# Mutating a nanobody against an Acetobacter protein

The target is a cyclic nucleotide-binding domain-containing protein from Acetobacter malorum.

Target sequence: MFSALRLFDGVSKREKRVLLSSVKKTMFAPGVILFKKNDKPKNLWIVFDGIIHLRSPHPEKKENITVMSMITGDFLLPAAVVTRQPYLLEAYCASAATMLQIDANIIDVLCSLHSSFAAEAQ

Starting nanobody, numbered sequentially: QVQLQESGGGLVQPGGSLRLSCAASGSDGIIDFMGWYRQAPGKQREPVAISNRDGDTMYAEPVKGRFTISRDNAQNKVYLQMNSLKPEDTAVYYCWLYILEPSASSWGQGTQVTVSS

Every structure and binding effect described here is computed rather than measured.

## 1. Methionine 58 to lysine

The binder's Met58, in CDR2, rests against the target's Glu15 and Val18. By the model's reckoning, the lysine mutant is a far weaker binder than the starting design. No reliable pose emerges. Despite the nearby glutamate, this partly hydrophobic site may tolerate charge poorly.

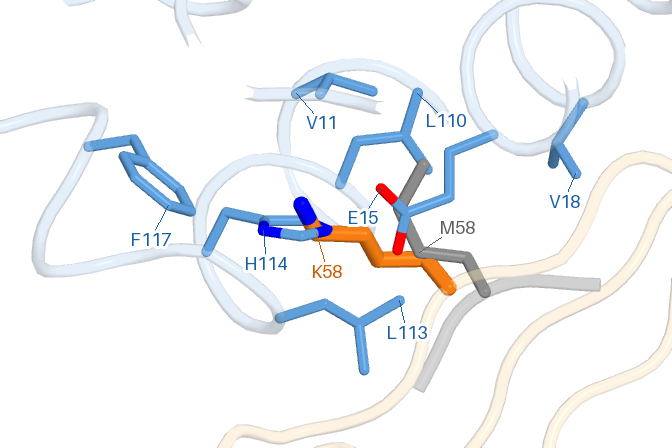
Methionine 58 to lysine, overlaid on the earlier pose near Glu15 and Val18, with the old side chain gray, the new one orange and target residues blue. Here and below, any dashes link polar atoms that lie close in one sampled model; the text goes by what most predictions agree on, which may be fewer bonds.

## 2. Phenylalanine 33 to isoleucine

In CDR1, Phe33 touches the target's Ser22 and Ile106. With isoleucine in place, the binder is predicted to outbind the starting design, and this mutant becomes the running best.

Ile33 keeps only Ser22, but the binder's Asp56, Trp96 and Leu100 gain contacts with the target's Arg14, Asp103 and Lys24, respectively, while a salt bridge to its Glu15 disappears. The smaller side chain may let the surrounding surface settle closer.

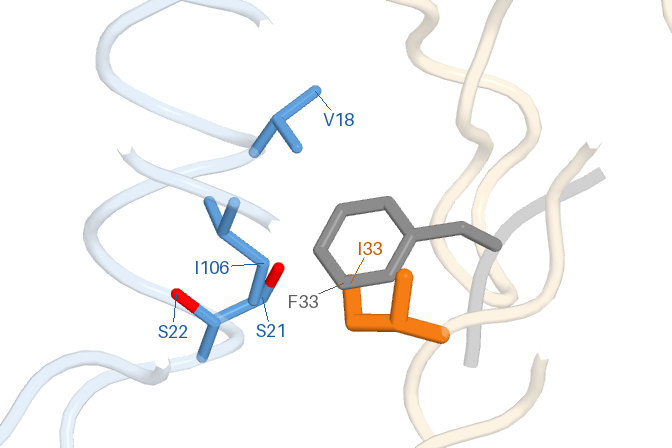
Phenylalanine 33 to isoleucine, beside the target's Ser22 and Ile106.

## 3. Glycine 29 to tyrosine

Gly29, also in CDR1, has no lasting contact with the target. If it becomes tyrosine, the complex is expected to form about as readily. The ring finds no steady partner either, which probably explains the indifference. Glycine stays.

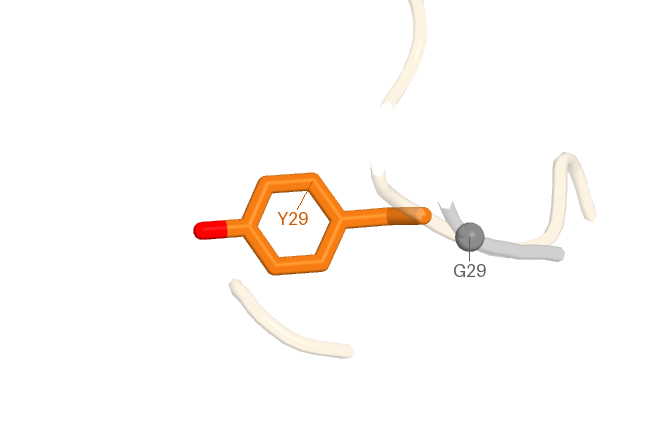
Glycine 29 to tyrosine, with no target residue close enough to draw.

## 4. Aspartate 32 to asparagine, serine 103 to glutamine

The binder's Asp32 grazes the target's Ser21, while Ser103, in CDR3, lies against its Lys24. According to the structural model, these mutations increase binding, and both join the running best.

Asn32 remains peripheral. The longer Gln103 keeps Lys24 and reaches a hydrogen bond with the target's Asn43, and the binder's Asp56 adds a salt bridge to Arg14. Either mutation could be responsible for the gain.

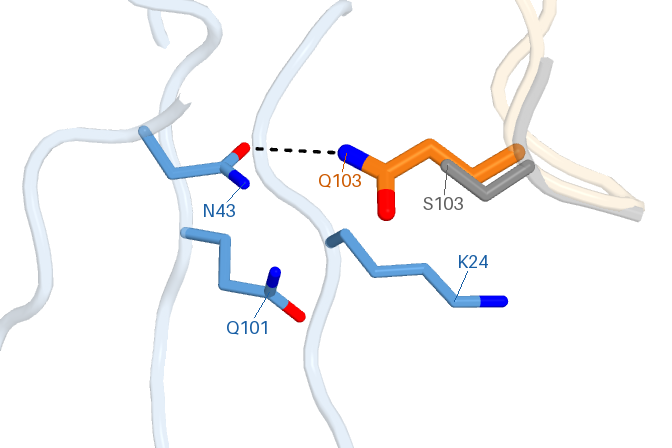
Serine 103 to glutamine, near the target's Lys24, Asn43 and Gln101.

## 5. Methionine 58 to tryptophan

Met58 now nestles among the target's Glu15, Val18, Leu19, Val109 and Leu110. The tryptophan mutant is predicted to be a far weaker binder than the running best, and it yields no dependable pose. Taken with the lysine result, this suggests a pocket suited to a slim, flexible, uncharged side chain.

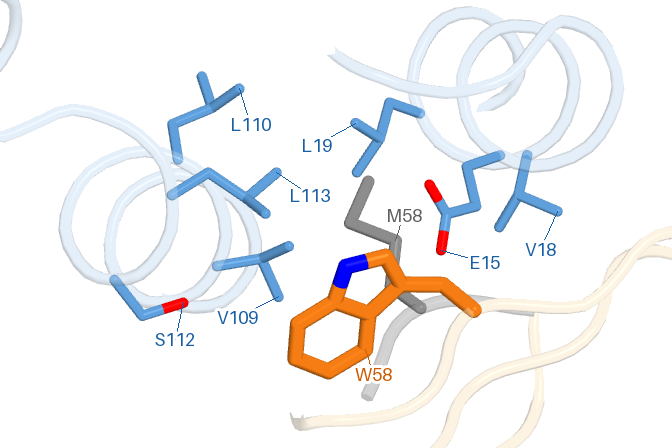
Methionine 58 to tryptophan, amid the target's Val18, Leu19, Val109 and Leu110.

## 6. Asparagine 52 to leucine, tyrosine 98 to phenylalanine

Asn52, in CDR2, hydrogen-bonds to the target's Ser21, and Tyr98, in CDR3, touches its Ser22 and Asp103. With both mutations in place, the modelled binder falls far short of the running best.

Leu52 cannot make that bond and leans on the target's Arg17 and Val18 instead. Phe98 keeps its neighbors and adds Ile106. Each mutation removes a polar group, and either loss might matter.

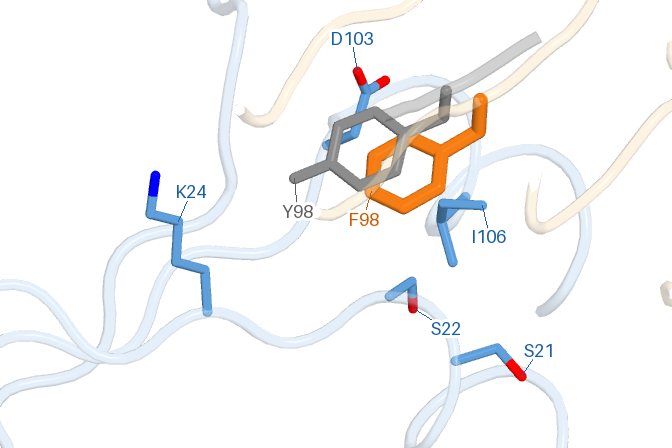
Tyrosine 98 to phenylalanine, near the target's Ser22, Asp103 and Ile106.

## 7. Aspartate 56 to threonine, tyrosine 59 to phenylalanine

In CDR2, Asp56 forms salt bridges with the target's Arg14 and Arg17, while Tyr59 brushes its Val109 and Leu113. If the binder takes both mutations, the complex is expected to form much less readily.

Neutral Thr56 merely touches Arg14, and Phe59 grazes Leu113. The binder's Asp54 takes over a bridge to Arg17. Lost charge pairing is a plausible cause, though the mutations are not separated.

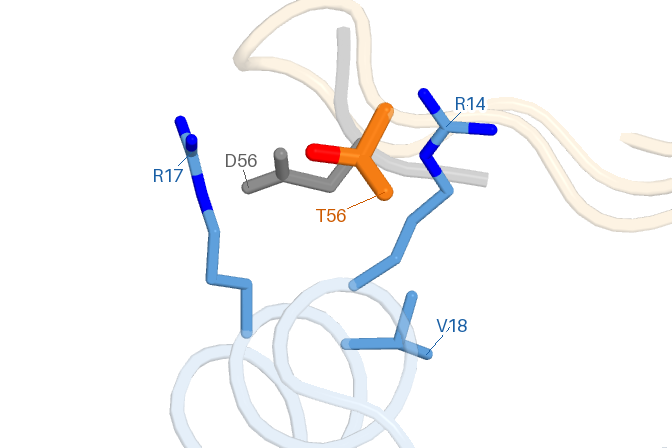
Aspartate 56 to threonine, beside the target's Arg14 and Arg17.

## 8. Aspartate 56 to tryptophan, leucine 100 to isoleucine

Asp56 pairs with the two target arginines, and Leu100, in CDR3, lies along the target's Ser22, Val23 and Lys24. According to the structural model, these mutations sharply decrease binding.

Trp56 touches both arginines but cannot form salt bridges. Ile100 keeps leucine's contacts and adds a backbone hydrogen bond to Lys24. Suspicion again falls on the missing charge, although isoleucine may contribute.

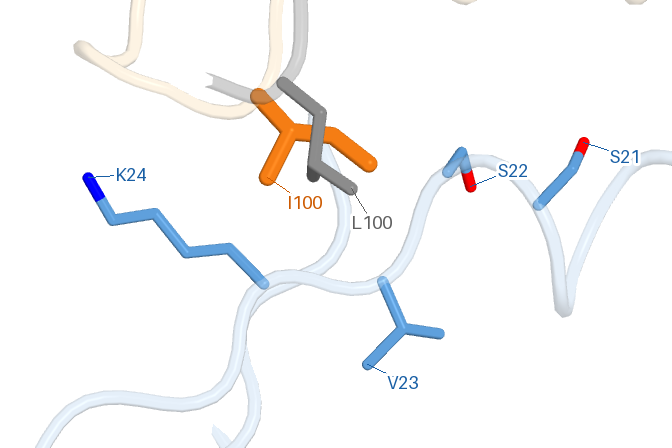
Leucine 100 to isoleucine, along the target's Ser22, Val23 and Lys24.

## 9. Asparagine 52 to histidine, tyrosine 59 to asparagine

Asn52 bonds to the target's Ser21, and Tyr59 skims its Val109 and Leu113. By the model's reckoning, this double mutant is a much weaker binder than the running best.

His52 preserves the hydrogen bond, and Asn59 still grazes Leu113. However, the binder's Ile33, Ile50 and Asp56 each lose a contact, so either mutation may be unsettling the fit nearby.

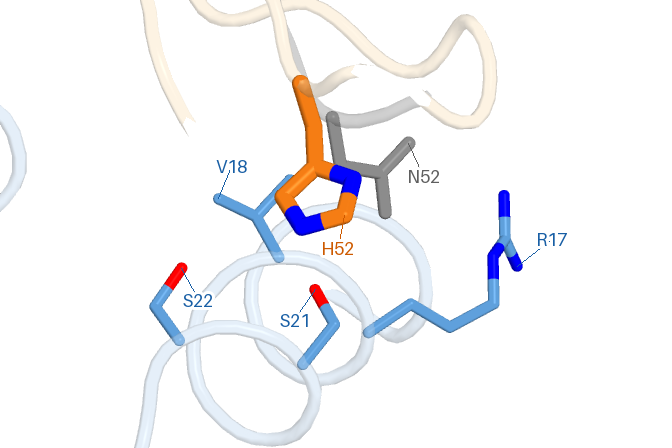
Asparagine 52 to histidine, near the target's Arg17, Val18 and Ser21.

## 10. Asparagine 52 to tryptophan

This time Asn52, the partner of the target's Ser21, changes alone. With tryptophan in place, the binder is predicted to underperform the running best badly, and no credible pose is found. Leucine, histidine and tryptophan are all bulkier than asparagine, so space here may be tight.

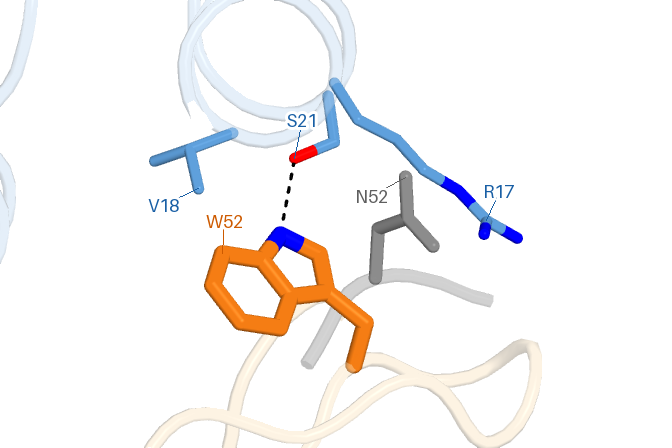
Asparagine 52 to tryptophan, near the target's Arg17, Val18 and Ser21.

## 11. Leucine 100 to tyrosine

Leu100 spans the target's Ser22, Val23 and Lys24. If it becomes tyrosine, the modelled complex forms far less readily.

Tyr100 loses Ser22. The binder also gives up the hydrogen bond from Asn52 to Ser21 and the salt bridge from Asp56 to Arg14, suggesting that the ring shifts CDR2 out of place.

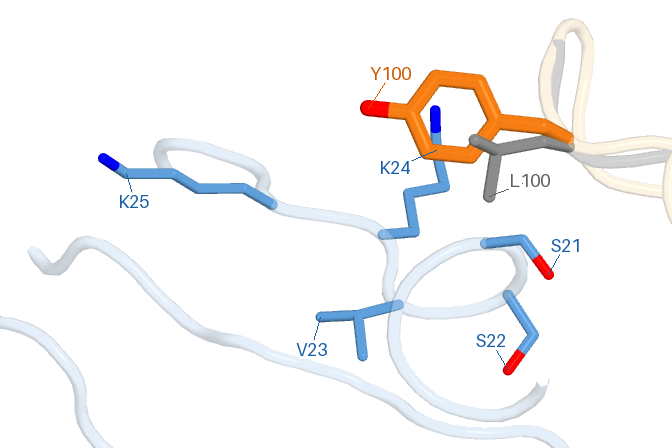
Leucine 100 to tyrosine, beside the target's Ser22, Val23 and Lys24.

## 12. Leucine 100 to tryptophan

Leu100, against target residues Ser22 to Lys24, now gives way to a larger ring. According to the structural model, tryptophan greatly decreases binding.

Trp100 only skims that stretch, and the same hydrogen bond and salt bridge vanish. Extra bulk seems to spoil the fit rather than add useful contact.

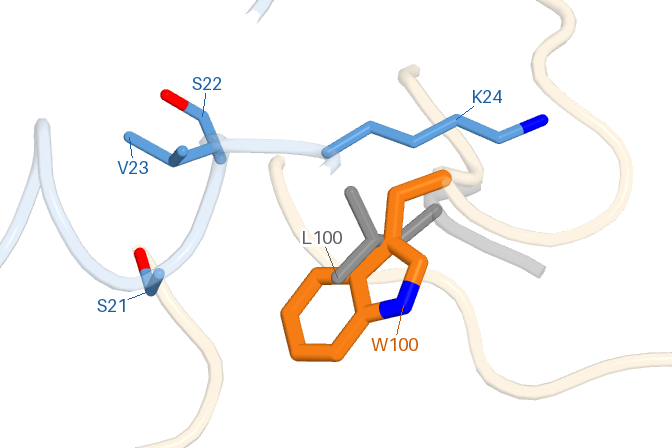
Leucine 100 to tryptophan, by target residues Ser21 to Lys24.

## 13. Isoleucine 50 to threonine

Ile50, in CDR2, sits against the target's Val18, Ile106 and Val109. By the model's reckoning, the threonine mutant binds far more weakly than the running best.

Thr50 loses Ile106 and hardly reaches the valines. Shorter and more polar, it probably leaves this hydrophobic patch poorly covered.

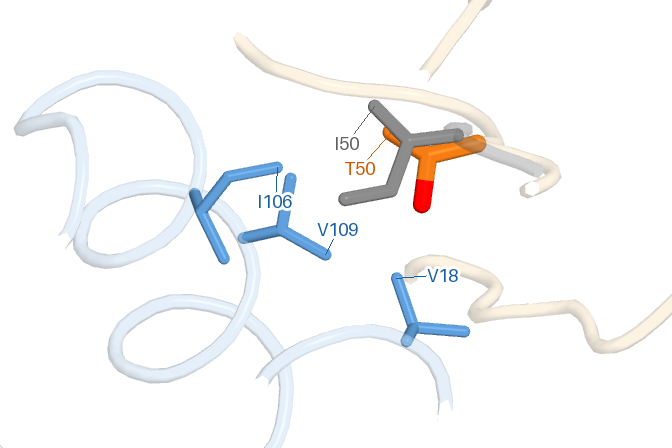
Isoleucine 50 to threonine, facing the target's Val18, Ile106 and Val109.

## 14. Leucine 100 to phenylalanine

The starting point is again Leu100, on the target's Ser22, Val23 and Lys24. With phenylalanine in place, the binder is predicted to underperform the running best, though less severely than with the other rings.

Phe100 retains those contacts and adds a backbone hydrogen bond to Lys24, but the binder's Gln103 trades the target's Asn43 for Gln101. All three rings bring the Gln101 bond, hinting that they reposition CDR3.

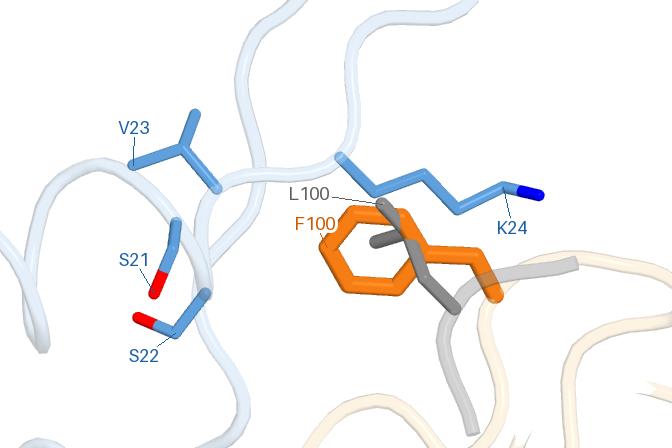
Leucine 100 to phenylalanine, along the target's Ser22, Val23 and Lys24.

## 15. Glycine 55 to leucine

The backbone of Gly55, in CDR2, hydrogen-bonds to the target's Arg14. If it becomes leucine, the complex is expected to form less readily.

Leu55 makes no steady contact, and neighboring Asp56 loses its bridge to Arg14. Glycine may permit a backbone shape that presents both residues to the arginine.

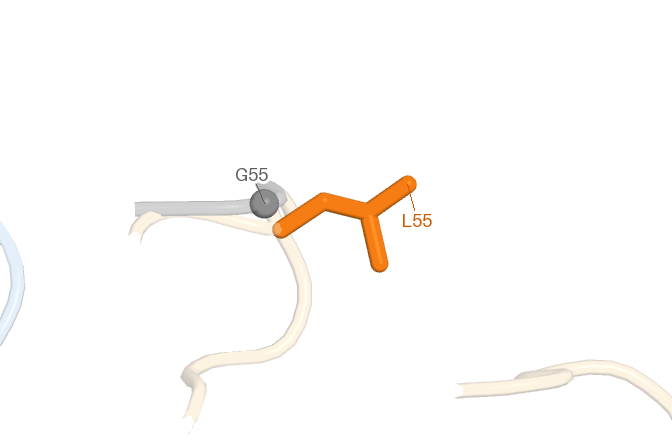
Glycine 55 to leucine, with no target residue within drawing range.

## 16. Isoleucine 33 to proline, tyrosine 98 to valine

The binder's Ile33 and Tyr98 both touch the target's Ser22, and Tyr98 also meets its Asp103. According to the structural model, these mutations decrease binding drastically, leaving no trustworthy pose. Proline could distort the backbone, or valine could leave a gap where the ring was.

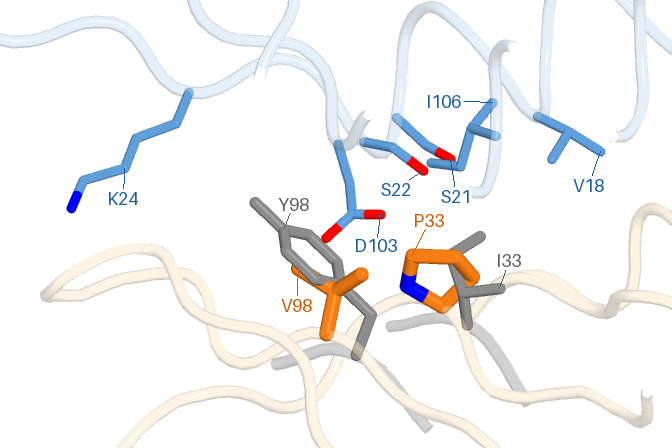
Isoleucine 33 to proline and tyrosine 98 to valine, near the target's Ser22, Asp103 and Ile106.

## 17. Isoleucine 33 to leucine, glutamine 103 to serine

Ile33 contacts the target's Ser22, while Gln103 touches its Lys24 and bonds to Asn43. By the model's reckoning, this mutant is a far weaker binder than the running best.

Leu33 only brushes its neighbors, and Ser103 hydrogen-bonds to Lys24 instead of Asn43. Looser packing, shorter reach or both could explain the drop.

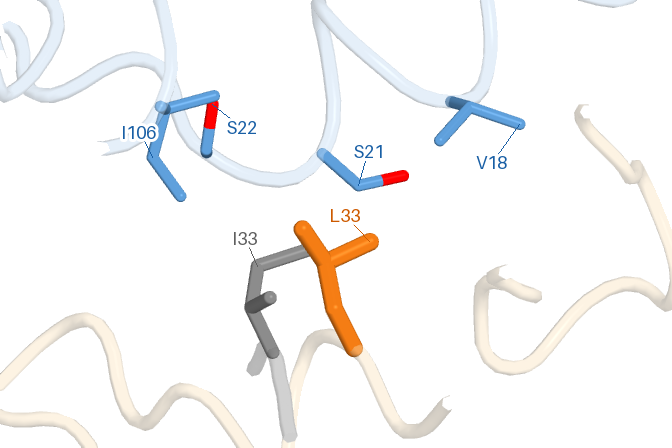
Isoleucine 33 to leucine, near the target's Val18, Ser21, Ser22 and Ile106.

## What the target wants

The best design is mutant 4, carrying aspartate 32 to asparagine, phenylalanine 33 to isoleucine and serine 103 to glutamine. It is predicted to bind far better than the starting nanobody, with a confidently modelled interface.

Final sequence: QVQLQESGGGLVQPGGSLRLSCAASGSDGIINIMGWYRQAPGKQREPVAISNRDGDTMYAEPVKGRFTISRDNAQNKVYLQMNSLKPEDTAVYYCWLYILEPQASSWGQGTQVTVSS

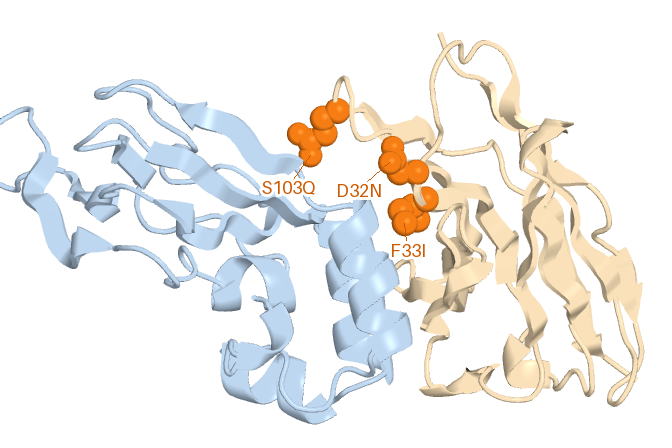
The final complex, with the target pale blue, the binder pale orange and the mutated side chains as orange spheres.

The predictions favor medium-sized hydrophobic side chains on the binder: Ile50 and Met58 over the target's helical patch around Val18 and Val109, Ile33 at its Ser22, and Leu100 along Ser22 to Lys24. The binder's Tyr37, Trp96 and Tyr98 supply aromatic contacts around the target's Asp103 and Asn105.

Around these, the favored design matches polar partners. Its Gly55 and Asp56 engage the target's Arg14, with Asp56 also pairing with Arg17. Compact Asn52 bonds to Ser21, Glu101 pairs with Lys24, and Gln103 reaches Asn43. The evidence for Asp56 and Gln103 comes from double mutants only.

The predictions argue against aromatic rings at binder positions 33, 52, 58 and 100, against lysine at 58, threonine at 50 and leucine at 55, and probably against removing the negative charge at 56.